Mutational analysis of an antibody Fv designed against a bacterial ubiquinone-binding protein

Target, a bacterial ubiquinone-binding protein: MTEIERSALVMYSAEQMFDLVNDVASYPQFLPGCRGAEVIHSDAQTLEARLELSRAGIRQSFVTRNQLERPKSMTLTLVDGPFESFTGQWQFTPLSEDACKVTFTLAFSMKSRLIAAAAGKIFSDLANQMVAVMCERAEVIYGKPQ

Starting Fv, with each chain numbered sequentially: VH: QVQLQESGPGLVKPSETLSLTCTVSGFSRSIRSVHWVRQAPGKGLEWLGVIKSSGRTIYNTPFTSRLTISVDTSKNQFSLKLSSVTAADTAVYYCARFGGSSNRHWGQGTLVTVSS VL: EIVLTQSPDFQSVTPKEKVTITCRASQSVGTSLHWYQQKPDQSPKLLIKHAFELDSGIPSRFSGSGSGTDFTLTINSLEAEDAATYYCQQSFVRRVTFGQGTKLEIK

Co-folded model of the target and the binder:
Amino acid sequence: MTEIERSALVMYSAEQMFDLVNDVASYPQFLPGCRGAEVIHSDAQTLEARLELSRAGIRQSFVTRNQLERPKSMTLTLVDGPFESFTGQWQFTPLSEDACKVTFTLAFSMKSRLIAAAAGKIFSDLANQMVAVMCERAEVIYGKPQ
Amino acid sequence: QVQLQESGPGLVKPSETLSLTCTVSGFSRSIRSVHWVRQAPGKGLEWLGVIKSSGRTIYNTPFTSRLTISVDTSKNQFSLKLSSVTAADTAVYYCARFGGSSNRHWGQGTLVTVSS
Amino acid sequence: EIVLTQSPDFQSVTPKEKVTITCRASQSVGTSLHWYQQKPDQSPKLLIKHAFELDSGIPSRFSGSGSGTDFTLTINSLEAEDAATYYCQQSFVRRVTFGQGTKLEIK
Repeated sequence: MTEIERSALVMYSAEQMFDLVNDVASYPQFLPGCRGAEVIHSDAQTLEARLELSRAGIRQSFVTRNQLERPKSMTLTLVDGPFESFTGQWQFTPLSEDACKVTFTLAFSMKSRLIAAAAGKIFSDLANQMVAVMCERAEVIYGKPQ
Repeated sequence: QVQLQESGPGLVKPSETLSLTCTVSGFSRSIRSVHWVRQAPGKGLEWLGVIKSSGRTIYNTPFTSRLTISVDTSKNQFSLKLSSVTAADTAVYYCARFGGSSNRHWGQGTLVTVSS
Repeated sequence: EIVLTQSPDFQSVTPKEKVTITCRASQSVGTSLHWYQQKPDQSPKLLIKHAFELDSGIPSRFSGSGSGTDFTLTINSLEAEDAATYYCQQSFVRRVTFGQGTKLEIK
């Protein structure tokens, strides 16, 4: 079982950070190791998406169904992928109209020790970087904080 | 409830400067940002730019040399100046708030005609 | 610059029919896509925010869908009062853009 928790205080609103994270279609442009993203279904409460990741020539794909409570949170559950268990959550806690605390948690285990040895590091490396990557993306999309 | 109202002269001569004021009133907290949008007669909506209450601005690319947007936070007034106007600048000018619940607040608009 | 292209530019419609208007973005805007209705001599009125969320007081016959680059506004049972011009707007990036508009008229 791998468990990851990362957070940051950012000078962007909870709405801005939620919308940035929810733009899964753009992930291949900036998310390290992300080769592709496909939004399978999207509505006000749900985003289902496939991500394809690659590291050191090893490719892995998975599908999550995210339950959305804009701008407060997203809960990520597994639809398909090399995991025995997978649960994730983003939280965007307002500090002001222009600032929030972004928290990402992820808990997962791989289907087998062979899969864990071959591909487990792809997922843990990505998860550890997610908050920092989103903060960098925010500057590109929204500009420097005010 | 928040209200936005544009004011300024309805007629401006070519080559002069178009100058408009957006006054924000209501029971809300201080305004964080105001957008300016225009619409030429029979045409679509054109975003001009935004100013935050801090004074920071972002202008639509075609207007960067002619457009100045400013704010007087003590009066809750936002101003737009567009220099060197031509007939192509004839439009209804709106100020508006975007984002969250504020995304619903557009002024009524004011027609500015550029004519000799 | 993110270009928004609406389709169709114009549609003549019969009351009670289902009407679909599309907006295609030149690059992903996530779900930061909004729909406005504008009647002659009026300011734009927000209908749908964030691709799916009906604004307060908007009739339930209006709905929105899509994410990324392809978005749809649907009017399930058109009413005579829905004759207007409809615009999509993206607010994902700092420079806001609007679609060119779709005019609906009643037959």

All structures and outcomes described here come from computation rather than measurement.

With VH K52R, affinity for the target will probably decrease relative to the starting design, which remains the incumbent. The CDR-H2 lysine only grazes target Q146, and the mutant cannot be placed reliably, so the contacts do not explain the cost of this charge-preserving mutation.

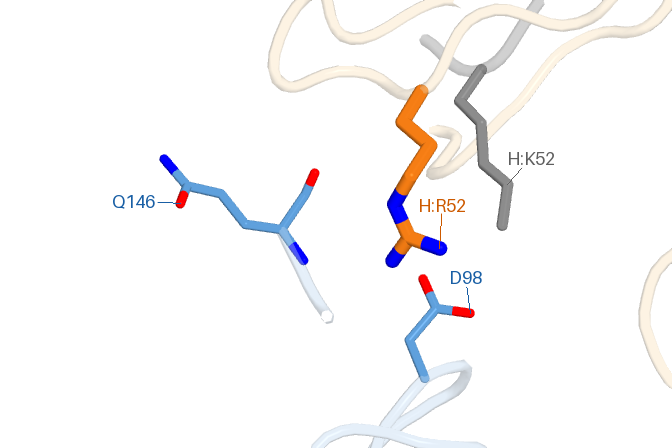
VH K52R near target D98 and Q146, with the old side chain in gray, the new one in orange and target residues in blue. Here and below, any dashes link polar atoms that lie close in one sampled model; the discussion ignores those that don't recur across predictions.

If VL F92I is introduced, binding is predicted to weaken. The CDR-L3 phenylalanine rests against target L20, D23 and I141. The mutant's contacts are uncertain, but a smaller, branched isoleucine may cover this partly hydrophobic helical surface less well than a flat ring.

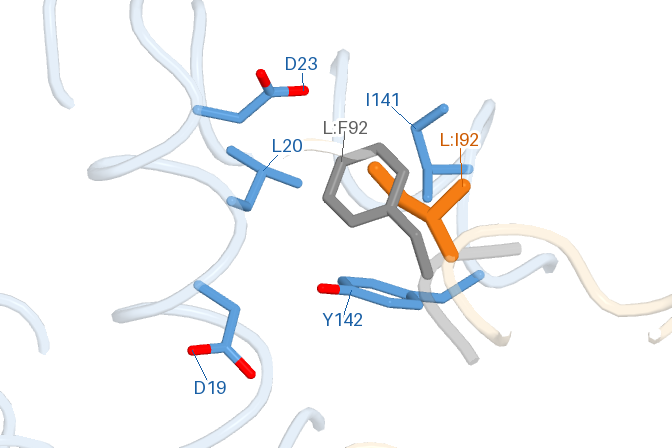
VL F92I with target D19, L20, D23, I141 and Y142.

For VH R32Y/VL F52Y, computed affinity worsens. In the incumbent, VH R32 in CDR-H1 forms a salt bridge with target E97, and VL F52 in CDR-L2 lies against target S42 and D43. Losing the positive charge is a plausible cause, but the mutant has no dependable model, and the hydroxyl added at VL 52 is not tested alone.

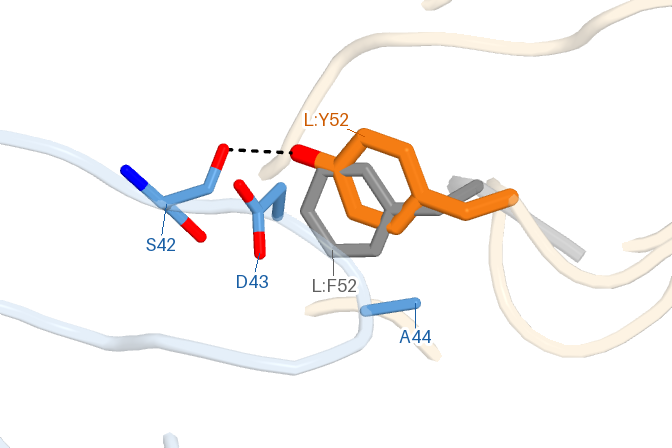
VL F52Y with target S42, D43 and A44.

With VH R32S/K52R, affinity is expected to fall. Serine is short and uncharged and cannot reproduce the salt bridge to target E97. However, the new contacts are unresolved and VH K52R is unfavorable by itself, so the loss cannot be assigned to the serine.

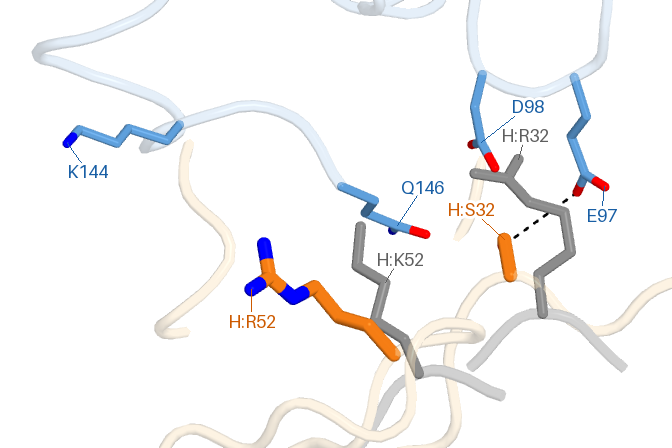
VH R32S/K52R with target E97, D98, K144 and Q146.

If VH R32E is introduced, modelled binding weakens. The mutation replaces the positive partner of target E97 with a carboxylate. Although the resulting geometry is uncertain, loss of the salt bridge and repulsion from the acidic target loop containing E97 and D98 offer a likely explanation.

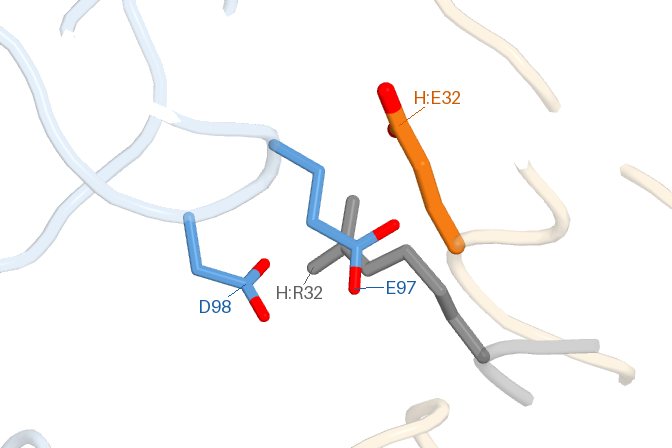
VH R32E with target E97 and D98.

VH R56Q gives a lower predicted affinity. This CDR-H2 arginine hydrogen-bonds to the backbone of target K144 and leans on target Q146 at the C terminus. Glutamine can also donate hydrogen bonds, but it is shorter and neutral and may hold this tail less well; its placement is not established.

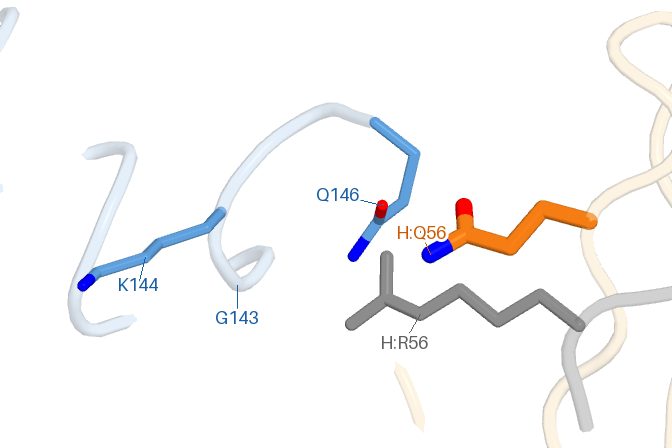
VH R56Q with target G143, K144 and Q146.

With VH R32F/VL V93A, affinity is predicted to decrease. Phenylalanine cannot form an ion pair with target E97, while alanine trims a valine that only brushes target I141. The lost salt bridge seems the likelier cause, but the mutations are not separated and no reliable binding mode emerges.

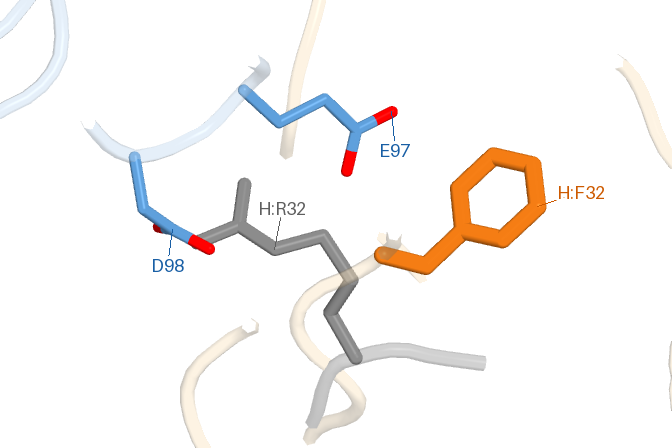
VH R32F with target E97 and D98.

If VH K52E/VL E53R is introduced, binding is expected to weaken. VH K52 has only marginal contact with target Q146, and VL E53 has no persistent contact with the target. Both mutations reverse a charge, but these sparse contacts and the mutant's uncertain structure leave the result unexplained.

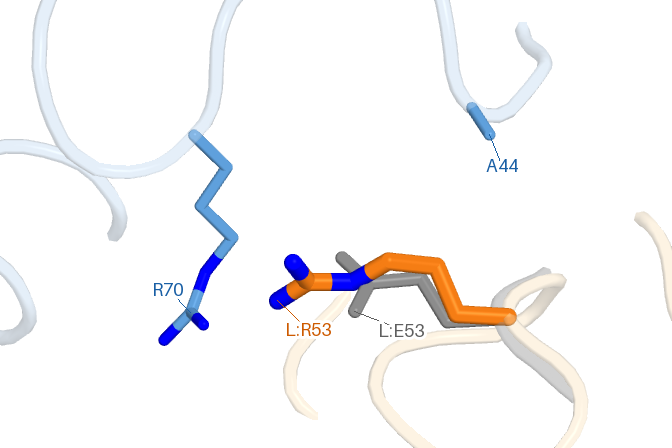
VL E53R with target A44 and R70, shown with the mutant superimposed on the incumbent's pose.

For VH R32N/R56S, computed affinity declines. Short, neutral side chains replace both the arginine that pairs with target E97 and the one that bonds to the backbone of target K144. The mutant is not positioned with confidence, and either loss could contribute, consistent with the single mutants at these positions.

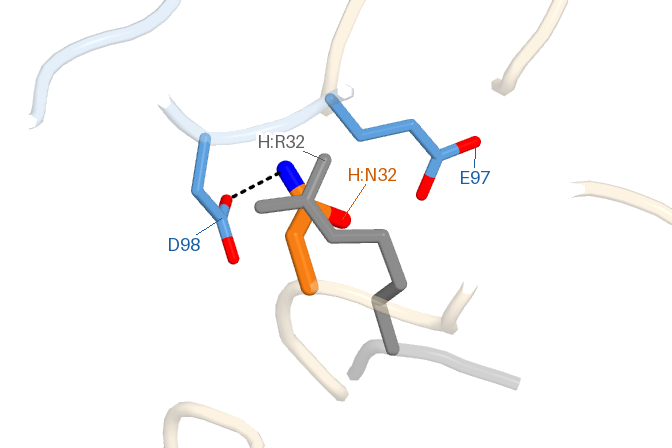
VH R32N with target E97 and D98.

With VH R29W/VL H50E, affinity is expected to drop. VH R29 has no stable partner on the target, whereas VL H50 lies against target R70 and hydrogen-bonds to it. Glutamate could in principle pair with that arginine, but no trustworthy model shows it doing so. Either the missing histidine ring or the bulky tryptophan may be responsible.

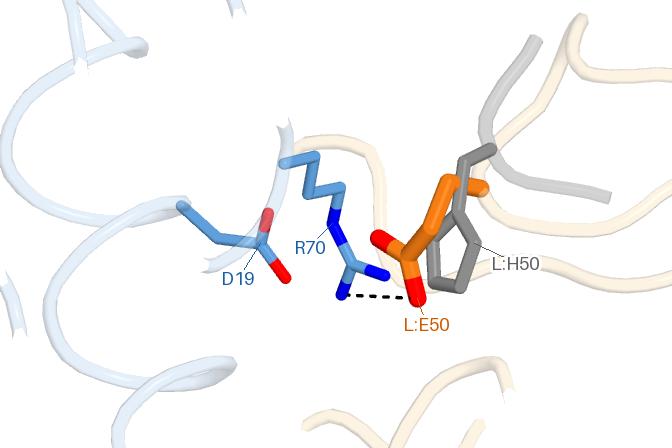
VL H50E with target D19 and R70.

If VH K52R/VL R94L is introduced, predicted binding weakens. In the incumbent, VL R94 in CDR-L3 rests on target Y142 and G143; where the leucine would lie is unclear. Because VH K52R is unfavorable alone, this mutant says little about leucine itself.

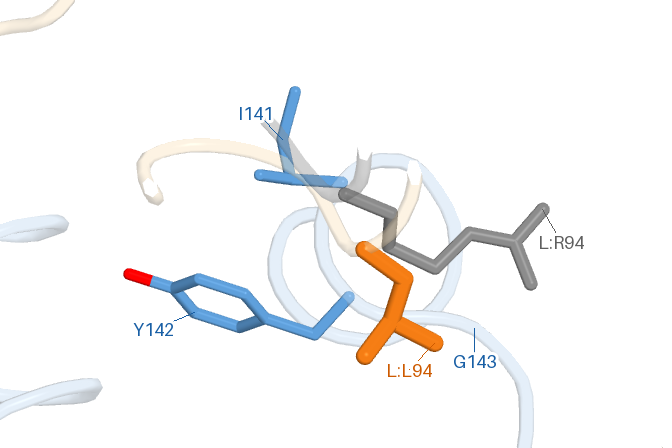
VL R94L with target I141, Y142 and G143.

VL R94P gives a much higher predicted affinity, and this mutant becomes the incumbent. Proline keeps the arginine's contact with target Y142 but not the one with G143, so added contacts do not account for the gain. Its ring restricts the backbone and often sits well against aromatic side chains, and it may therefore hold CDR-L3 in a shape suited to this helix end.

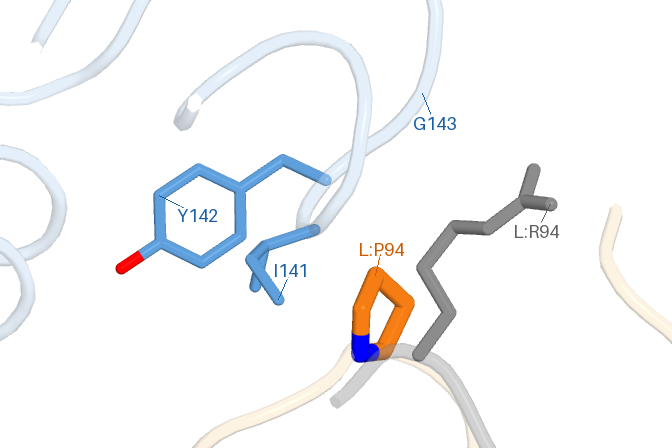
VL R94P with target I141, Y142 and G143.

With VL F92I added to the VL R94P background, affinity is predicted to decrease sharply, and the mutation is discarded. The incumbent's phenylalanine now covers target D19 as well as L20, D23 and I141, while the isoleucine mutant again lacks a well-defined placement. The loss in both backgrounds suggests that hydrophobicity alone is insufficient and that the ring's size or shape matters.

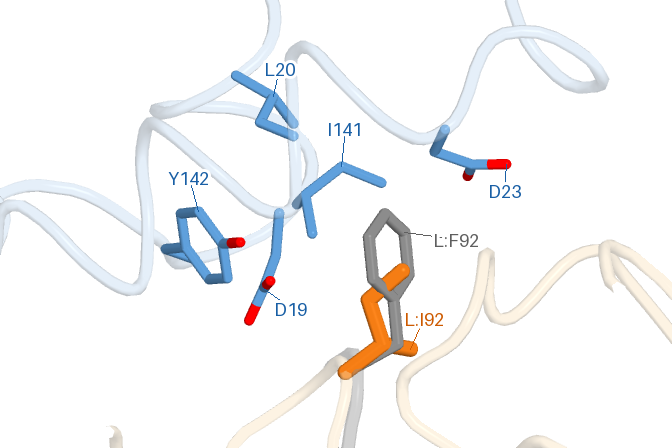
VL F92I with target D19, L20, D23, I141 and Y142.

If VH I31R/VL F92Y is introduced, modelled binding improves greatly, and both mutations are retained. VL Y92 preserves the ring's packing against target D19, L20, D23 and I141 and adds a hydrogen bond to D23, whose carboxylate is a good acceptor for a phenolic hydroxyl. VH I31 has no consistent target contact, whereas VH R31 just reaches target E97 and may complement that loop's negative charge. The tyrosine makes the clearer new interaction, but neither mutation is tested alone, so the gain belongs to the pair.

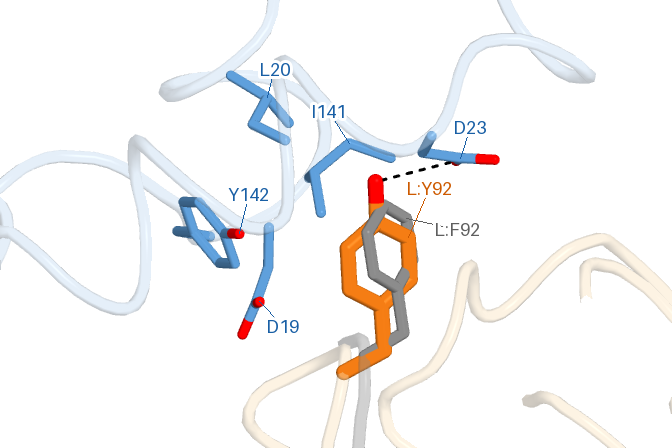
VL F92Y with target D19, L20, D23, I141 and Y142.

The best design overall is VH I31R/VL F92Y/VL R94P, which has a confidently modelled interface and is predicted to bind far better than the starting Fv. Its sequence is: VH: QVQLQESGPGLVKPSETLSLTCTVSGFSRSRRSVHWVRQAPGKGLEWLGVIKSSGRTIYNTPFTSRLTISVDTSKNQFSLKLSSVTAADTAVYYCARFGGSSNRHWGQGTLVTVSS VL: EIVLTQSPDFQSVTPKEKVTITCRASQSVGTSLHWYQQKPDQSPKLLIKHAFELDSGIPSRFSGSGSGTDFTLTINSLEAEDAATYYCQQSYVPRVTFGQGTKLEIK

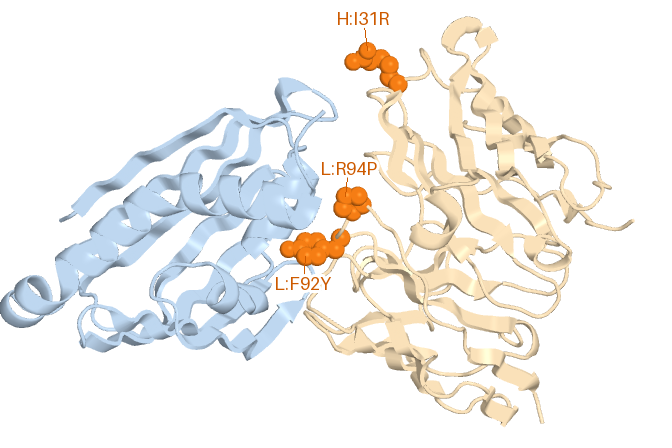
The whole final complex, with the target in pale blue, the binder in pale orange and side chains that differ from the start as orange spheres.

Against the target's helices, the predictions favor an aromatic ring at VL 92, spanning target D19, L20, D23 and I141, and a proline at VL 94 against target Y142. Hydroxyl groups suit the acidic residues of this patch: in the best design, VL Y92 and VL S28 hydrogen-bond to target D23, and VL S32 to target D19. CDR-L2 contributes VL H50 against target R70 and VL F52 against target S42, D43 and A44, although neither position is varied alone.

Against the target's loops, the predictions favor long, positively charged side chains, with VH R32 pairing with target E97 and VH R56 reaching the backbone of target K144. VH S53 adds a hydrogen bond to target D98, VH S54 rests against target Q146, and VH R31 is supported only in combination with VL Y92. The predictions argue against isoleucine at VL 92, arginine at VH 52, a shorter, neutral residue at VH 56 and glutamate at VH 32. Neutral replacements for VH R32 also fare worse, though each is accompanied by a second mutation.